Student: The target is immunity protein 35 of a polymorphic toxin system, from Streptosporangiaceae.

Target sequence: MPATPMRAPDESAARHQRLVRLGLEVSRHRPARLIRRPNGQWALTVGTETVYCAGAEGVYAYVTHHGLILSPANDEGILHAATHLAGGFTR

Starting antibody Fv: VH: QVQLVQSGAEVKKPGSSVKVSCKASGGIYNIPLISWVRQAPGQGLEYLGWIIPVLGATKYNEKFKGRVTITADKSTSTAYMELSSLRSEDTAVYYCARRDVWGDNDDNDFAYWGQGTMVTVSS VL: DVVMTQSPLSLPVTLGQPASISCRSSQSLLGSNGKNYLYWFQQRPGQSPRRLIYKASNRSSGVPDRFSGSGSGTDFTLKISRVEAEDVGVYYCMQSLQSPKTFGQGTKLEIK

Predicted complex (target, then binder):
């Protein structure tokens, strides 16, 4: 089988871009702010919630600061996470 | 001050299974990826697979197809590697290693290793 | 699987002298982001592996600056500018661009 190199994306850039996408979606409905914590970690604040994007190896999710997984960090998951953050019924 | 503490040595018969644990402690906000690697006596290192416990995601080296199962209990911060249908060539030290999967720093892959668990497979 | 080939497999070195270890991969380790997914590990006798170099040329925290990594694509080198007694052990390269991750056979460094 011929070897086709699989080029790994920059994992931190992938996490950041996914969090930006969530912030844009939430902002359609309520204020959302993307902040850089002193430790260099990006966070999305929406009301009293703080959300991160976590993952590696092509597997990413939106996770709250207390460890709740909101959704996978993909196109469908953005809508689910944004619904929760915009004041829809939570979990 | 990240530490990975593994379960103790095991002696097993061919055809049986072994389950090795790896407890993560230290670190912050802990969304780790835990990898498993083994080393047969006098031999090099061989990759088995990984788990991201908080996400429930796994990936395996296909060489171990159907024999390796990696699981986790996120409430205890413990990952497990189970190897079934043991053969004498599975005799090895089994290591876990850790990678954090959040933040803007990609430089911690395999940065932290457990102490190793010797598994001996003999008749 | 990507095959990682180290040379030499045995490296006796006089204390205080430089040492060099080669690692070659069967496929390019250069990612689309311009980074080489090549890692170096040291395993001292009786210990777990310790990461020395990540992404070809970056020293891990706490690794002395006498260790350096270089190379790109398929050819990589680990250098120790002045070998010390504590450097005795086995050195492994690893690639993490392709699944599964794979290691070289190891190079055993000994003091003459």
């Amino acid at each position: 089988m011929p070897a086709t190199p699989m080029r790994a994306p920059d994992e931190s850039a992938a996490r950041h871009q996914r969090l930006v996408r969530l912030g844009l979606e939430v902002s359609r409905h309520r204020p959302a702010r993307l902040i850089r914590r002193p430790n260099g970690q990006w966070a999305l604040t929406v009301g009293t919630e703080t959300v991160y994007c976590a993952g590696a190896e092509g597997v990413y999710a939106y996770v709250t600061h207390h460890g709740l997984i909101l959704s996978p960090a993909n196109d469908e998951g953005i809508l689910h996470a944004a619904t929760h953050l915009a004041g829809g019924f939570t979990r | 001050q990240v530490q990975l503490v593994q379960s103790g040595a095991e002696v097993k018969k061919p055809g049986s299974s072994v389950k090795v644990s790896c407890k993560a402690s230290g670190g912050i906000y802990n969304i780790p990826l835990i990898s498993w690697v083994r080393q047969a006596p006098g031999q090099g290192l061989e990759y088995l697979g990984w788990i991201i416990p908080v996400l429930g995601a796994t990936k395996y080296n296909e060489k171990f197809k159907g024999r390796v199962t990696i699981t986790a209990d996120k409430s205890t911060s413990t990952a497990y590697m189970e190897l079934s249908s043991l053969r004498s060539e599975d005799t090895a030290v089994y290591y876990c290693a850790r990678r954090d999967v959040w933040g803007d720093n990609d430089d911690n892959d395999f940065a932290y290793w457990g102490q190793g668990t010797m598994v001996t497979v003999s008749s | 699987d990507v095959v990682m080939t180290q040379s030499p497999l045995s490296l006796p070195v006089t204390l205080g002298q430089p040492a060099s270890i080669s690692c070659r991969s069967s496929q390019s380790l250069l990612g689309s982001n311009g980074k080489n997914y090549l890692y170096w590990f040291q395993q001292r006798p009786g210990q777990s592996p310790r990461r020395l170099i990540y992404k070809a040329s970056n020293r891990s925290s706490g690794v002395p600056d006498r260790f350096s990594g270089s190379g790109s694509g398929t050819d990589f080198t680990l250098k120790i500018s002045r070998v010390e007694a504590e450097d005795v052990g086995v050195y492994y390269c690893m690639q993490s661009l392709q699944s599964p991750k794979t290691f070289g056979q190891g190079t055993k460094l000994e003091i003459k």

Tutor: Every structure and every effect on binding here comes from computation, not experiment.

Student: With each chain numbered sequentially, the first round pairs heavy-chain W102F with light-chain L97I. Say whether that raises predicted binding.

Tutor: It does, and this design becomes the incumbent. In CDR-H3, tryptophan lies against target Q41 and A54, while phenylalanine meets R15 and A54. In CDR-L3, isoleucine gives up leucine's contact with target R7. The antibody shifts, bringing heavy-chain L33 and I52 onto the target as V101 leaves it. This round alone cannot credit either mutation.

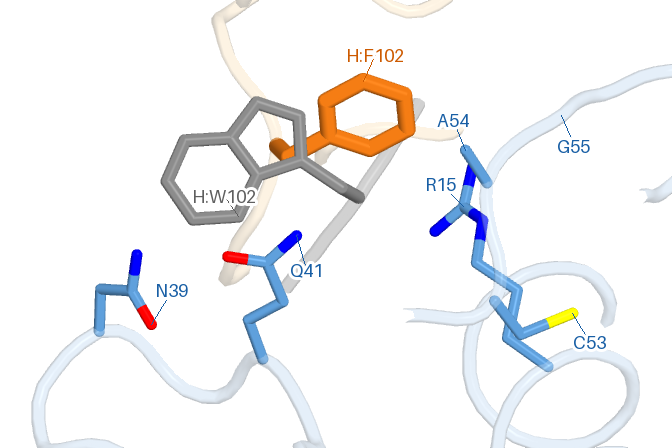
Heavy-chain W102F, with the old side chain gray, the new one orange, and target residues including R15, Q41 and A54 blue. Each close-up shows one of several predicted models, with close polar atoms joined by dashes; the description keeps to bonds found in a majority of the models.

Student: Is binding lost with heavy-chain D104Y?

Tutor: Yes, predicted binding declines. The backbone of this CDR-H3 aspartate hydrogen-bonds to that of target N39. Tyrosine engages target R15 and Q41 instead, and heavy-chain F102 loses R15 as the antibody moves. The larger side chain may disturb how the loop sits.

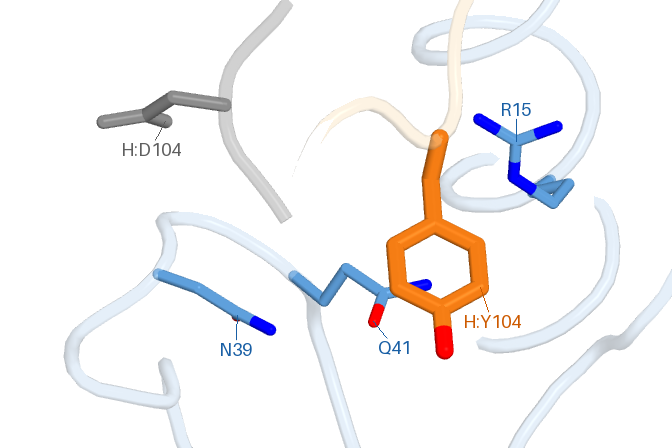
Heavy-chain D104Y near target R15, N39 and Q41, with the old binder overlaid on the new pose.

Student: Is heavy-chain L55S bad news for binding?

Tutor: Yes, very bad news in the prediction. This CDR-H2 leucine covers a hydrophobic patch formed by target V59, Y60, A61 and I69. Serine only grazes V59, and the antibody resettles. A small polar side chain probably cannot bury that surface.

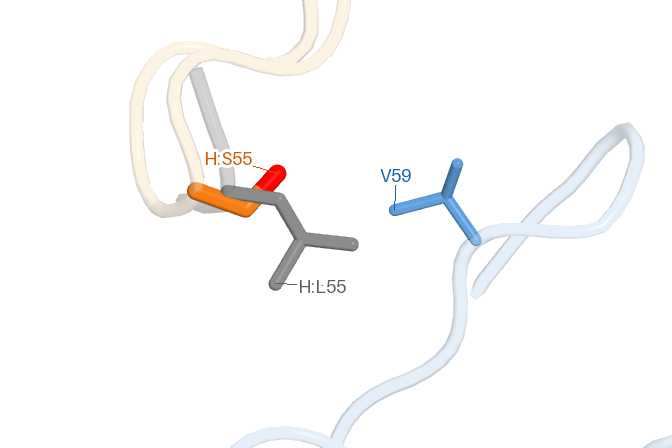
Heavy-chain L55S near target V59, with the old binder overlaid on the new pose.

Student: Say whether heavy-chain W50V and R99Y together raise binding.

Tutor: They don't; they lower predicted binding sharply. In CDR-H2, valine still touches target E57, as tryptophan does. In CDR-H3, tyrosine trades arginine's salt bridges to target E11 and E57 for contact with A54, and the antibody docks differently. Losing that charge pairing is a plausible cause, though the two effects cannot be separated.

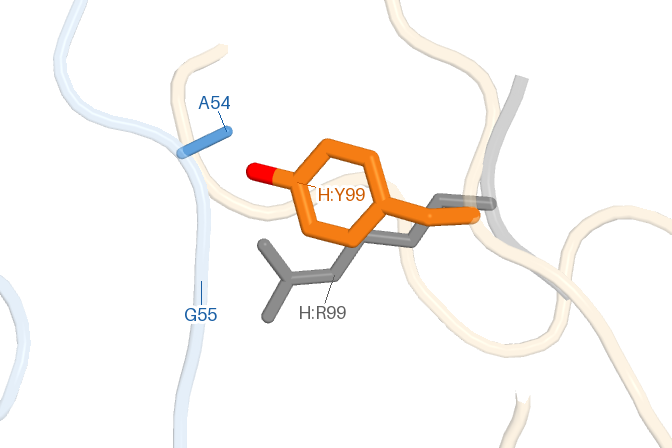
Heavy-chain R99Y near target A54 and G55, with the old binder overlaid on the new pose.

Student: Is binding lost with heavy-chain F102L?

Tutor: Yes, modelled binding declines. Phenylalanine rests against target R15 and A54, whereas leucine merely brushes N39. The salt bridge from heavy-chain D106 to target R15 also disappears. The site seems to prefer an aromatic ring, whose flat face can lie along an arginine.

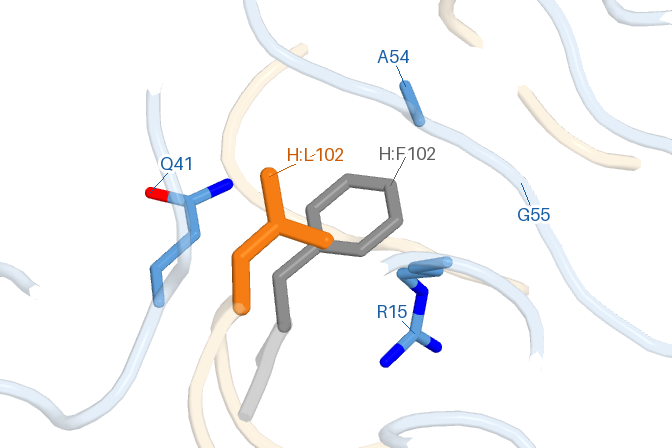
Heavy-chain F102L with target R15, Q41, A54 and G55.

Student: Is heavy-chain L33R with light-chain N33Y bad news?

Tutor: Yes, predicted binding is far weaker. In CDR-H1, leucine touches target A56 and E57; arginine keeps A56 and forms a salt bridge with E57. In CDR-L1, tyrosine reaches target D10 and A13, where asparagine has no lasting partner. But the antibody moves, and heavy-chain I52 and L55 both lose target V59. That disruption may outweigh the new contacts.

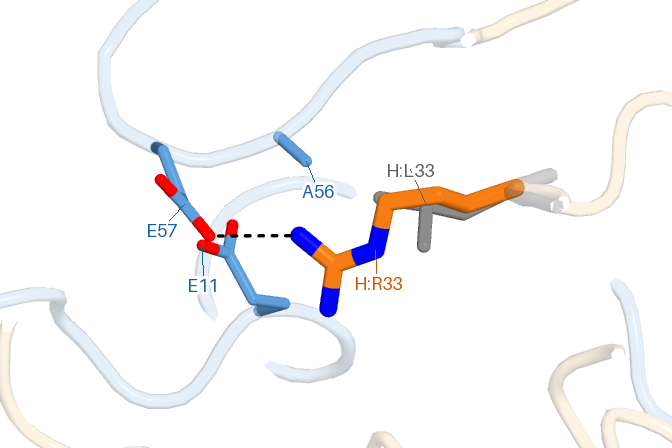
Heavy-chain L33R near target E11, A56 and E57, with the old binder overlaid on the new pose.

Student: Say whether heavy-chain F102W raises binding.

Tutor: It does in the prediction, giving a new incumbent. Tryptophan keeps phenylalanine's contacts with target R15 and A54 and adds Q41 and G55, so the larger ring probably fills the site better. Light-chain K35 also gains a salt bridge to target D10. With the starting tryptophan restored, light-chain L97I is the only difference from the start, so it accounts for the net gain so far.

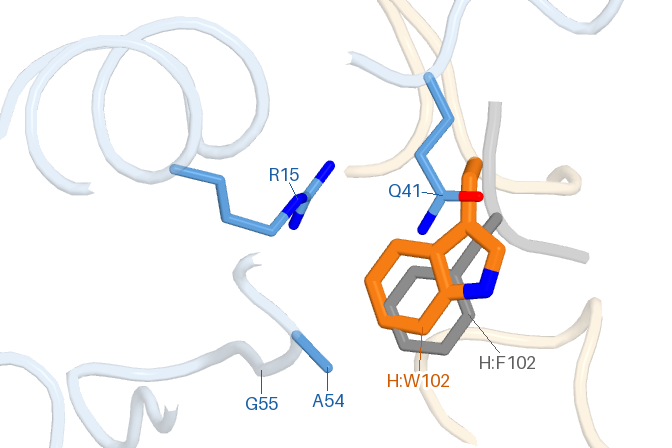
Heavy-chain F102W with target R15, Q41, A54 and G55.

Student: Is binding lost with light-chain I97W?

Tutor: No, predicted binding is roughly preserved, and the incumbent stays. Isoleucine now touches target R7; tryptophan keeps that and adds P9, whose backbone gains hydrogen bonds from light-chain N33 and Y37. Heavy-chain R99 loses some contact with target E57. The extra contacts bring no clear net benefit.

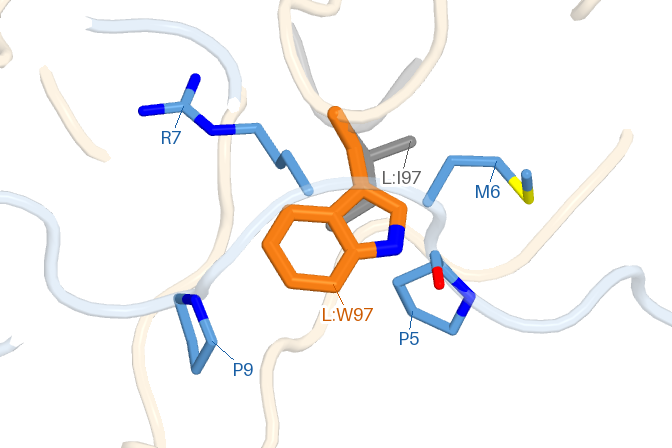
Light-chain I97W with target P5, M6, R7 and P9.

Student: Are heavy-chain W50R and D104L together bad news?

Tutor: Yes, they are bad news for computed binding. Arginine turns tryptophan's contact with target E57 into a salt bridge. Leucine forfeits the salt bridge that aspartate now makes with target R36, and only skims S12 and N39. Heavy-chain L55 also loses target A54 and I69. The new charge pair apparently fails to compensate, but either mutation could be responsible.

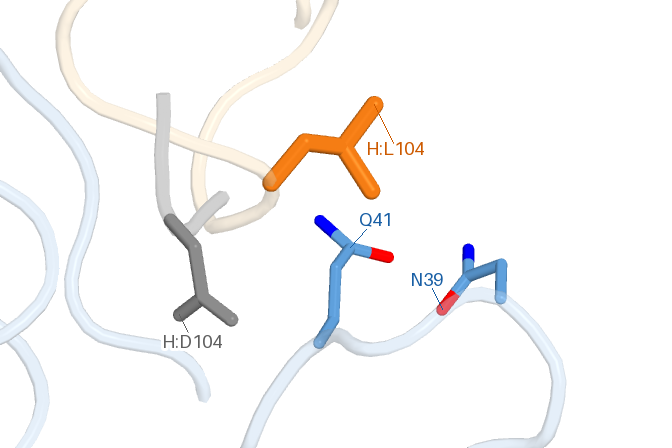
Heavy-chain D104L near target N39 and Q41, with the old binder overlaid on the new pose.

Student: Say whether heavy-chain N30Q with L55Q raises binding.

Tutor: It doesn't; predicted binding falls steeply. Position 30, in CDR-H1, loses only a faint contact with target N39. At 55, leucine covers target A54, A61 and I69, while glutamine meets V59, A61 and P72 and hydrogen-bonds to the backbone of Y60. Heavy-chain W102 loses target R15 and G55. Alongside L55S, this suggests that position 55 needs to be hydrophobic, although N30Q may contribute.

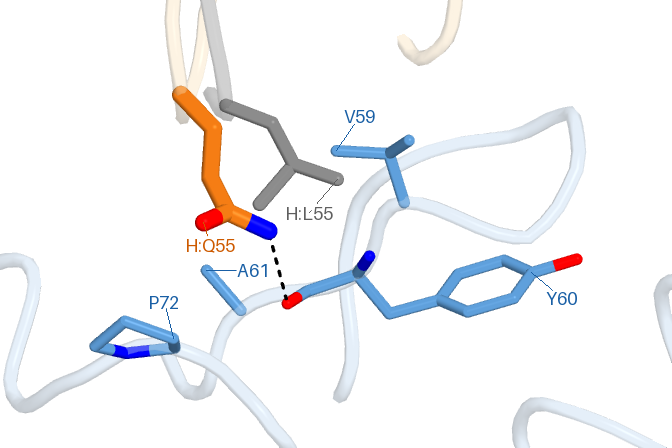
Heavy-chain L55Q near target V59, Y60, A61 and P72, with the old binder overlaid on the new pose.

Student: Is binding lost with heavy-chain L33V?

Tutor: No, a gain is predicted, and this becomes the incumbent. Leucine lies against target A56 and E57, while the shorter valine hardly reaches A56. Heavy-chain I52 and R99 also lose some contact with target G55 and E57, respectively. The contacts do not explain this improvement.

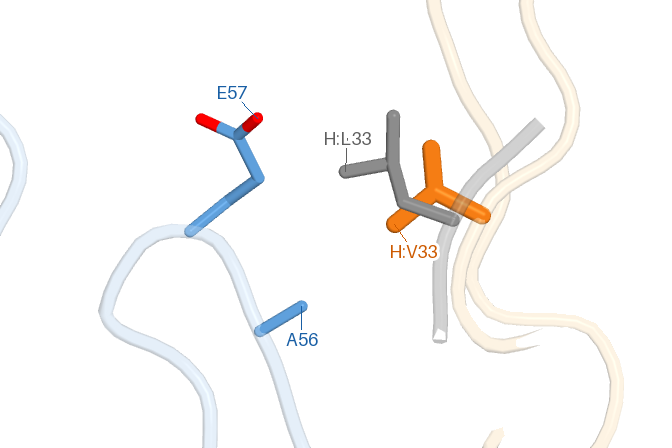
Heavy-chain L33V with target A56 and E57.

Student: Are heavy-chain G103S and D107G together bad news?

Tutor: Yes, modelled binding is much weaker. Both CDR-H3 positions touch the target only lightly. At 103, glycine skims target N39, G40 and Q41, and serine skims R15, N39 and Q41; position 107 loses its brush with E11. The antibody shifts, however, and heavy-chain R99 loses its salt bridge to target E57. Removing one glycine and adding another may alter the loop's preferred shape.

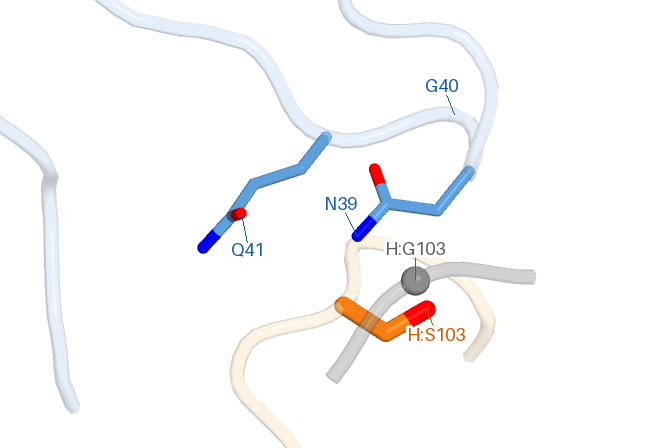
Heavy-chain G103S with target N39, G40 and Q41.

Student: Say whether light-chain S96N raises binding.

Tutor: It doesn't; it greatly lowers predicted binding. This CDR-L3 serine grazes target A8, and asparagine grazes R7 instead. The antibody moves, with light-chain N33 and Y37 picking up target P9. These contacts offer no clear reason for so large a drop.

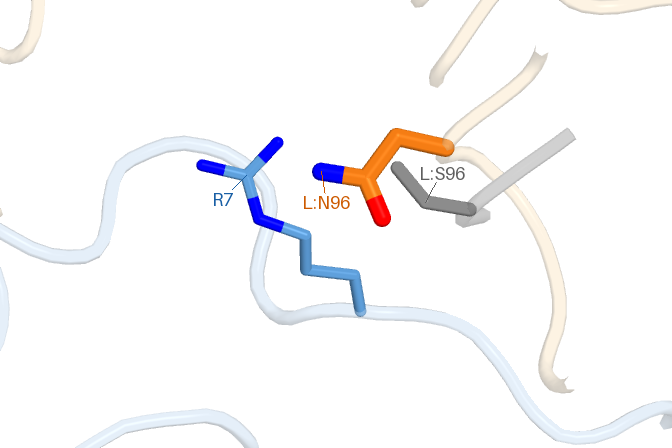
Light-chain S96N with target R7.

Student: Is binding lost with heavy-chain R99K?

Tutor: Yes, computed binding declines sharply. Arginine bridges target E11 and E57, while lysine holds only E11, and heavy-chain W102 loses target Q41. Since the charge is unchanged, the likely difference is arginine's longer reach and broad guanidinium group, which can span both glutamates.

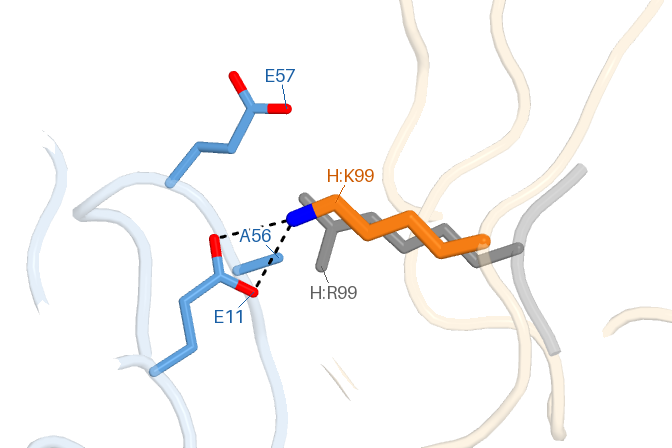
Heavy-chain R99K with target E11, A56 and E57.

Student: Is heavy-chain G103D bad news?

Tutor: Yes, a large loss is predicted. Of glycine's light contacts with target N39, G40 and Q41, aspartate retains only N39. The antibody resettles, and neighbouring heavy-chain W102 loses target G55. As in the round containing G103S, the loop may need glycine's small size or backbone freedom.

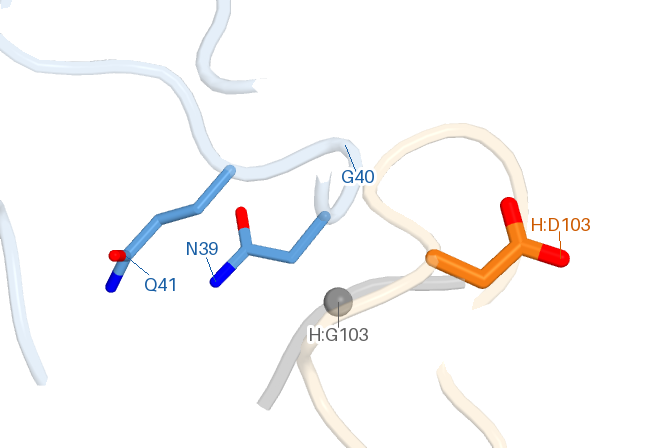
Heavy-chain G103D with target N39, G40 and Q41.

Student: Say whether heavy-chain I52V with light-chain I97V raises binding.

Tutor: It doesn't; expected binding is far lower. In CDR-H2, position 52 moves from target A56 to G55. Light-chain position 97 goes from resting against target R7 and A8 to merely brushing M6 and R7. As the antibody shifts, heavy-chain K59 replaces R99 in pairing with target E57. The shorter side chains may loosen the fit, but neither is tested alone.

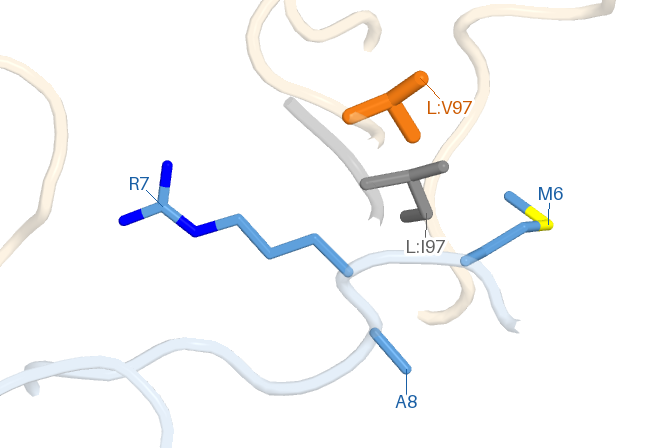
Light-chain I97V with target M6, R7 and A8.

Student: Is binding lost with heavy-chain W50M?

Tutor: Yes, predicted binding drops a long way. Methionine touches target E57, as tryptophan does, and heavy-chain I52 and K59 even gain contacts, so lost partners do not explain it. Tryptophan's broad, rigid ring may provide support that a flexible chain cannot.

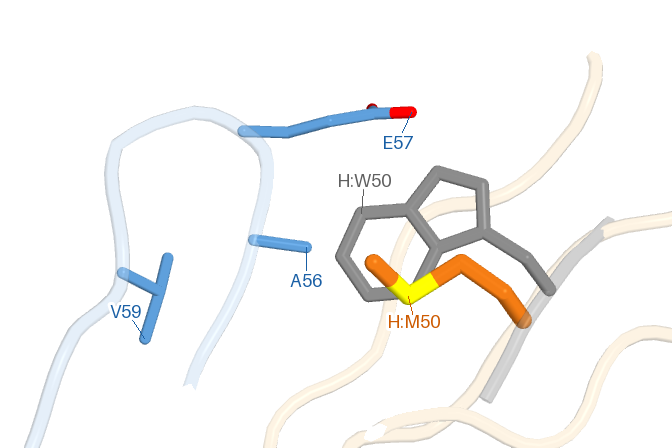
Heavy-chain W50M with target A56, E57 and V59.

Student: Which design is best overall?

Tutor: The incumbent carrying heavy-chain L33V and light-chain L97I, with heavy-chain W102 as at the start. It is predicted to bind far better than the starting antibody, and its interface is modelled with confidence.

Final sequence: VH: QVQLVQSGAEVKKPGSSVKVSCKASGGIYNIPVISWVRQAPGQGLEYLGWIIPVLGATKYNEKFKGRVTITADKSTSTAYMELSSLRSEDTAVYYCARRDVWGDNDDNDFAYWGQGTMVTVSS VL: DVVMTQSPLSLPVTLGQPASISCRSSQSLLGSNGKNYLYWFQQRPGQSPRRLIYKASNRSSGVPDRFSGSGSGTDFTLKISRVEAEDVGVYYCMQSIQSPKTFGQGTKLEIK

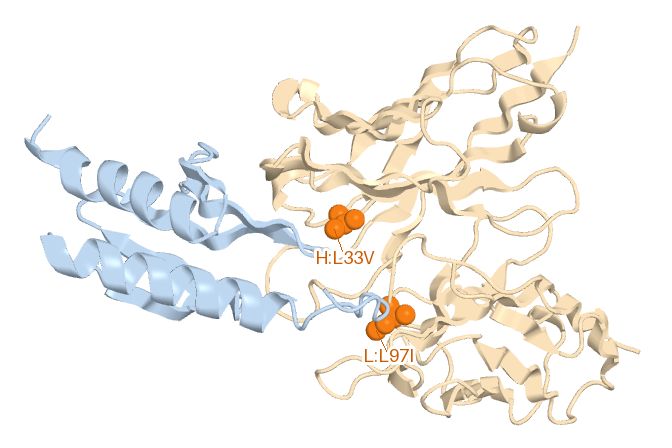
The whole final complex, with the target pale blue, the binder pale orange, and the side chains of heavy-chain L33V and light-chain L97I as orange spheres.

Student: What does this target want from a binder?

Tutor: The predictions favor well-placed charges beside aromatic and hydrophobic contacts. On the heavy chain, that means arginine at 99 to span target E11 and E57, a large aromatic at 102, preferably tryptophan, against target R15, Q41, A54 and G55, and leucine at 55 over target A54, A61 and I69. They also favor heavy-chain tryptophan at 50, glycine at 103 and the compact valine at 33. Heavy-chain D104 and D106 pair with target R36 and R15, and light-chain K101 with target E57, though D106 and K101 are never varied.

Beside target R7 and A8, they favor light-chain serine at 96 and isoleucine at 97, where tryptophan does about as well.

They argue against polar replacements at heavy-chain 55, adding a side chain at heavy-chain 103, and assuming that a conservative mutation such as heavy-chain R99K is harmless. A new contact or salt bridge is not enough to expect stronger binding, especially when established contacts are lost along the way.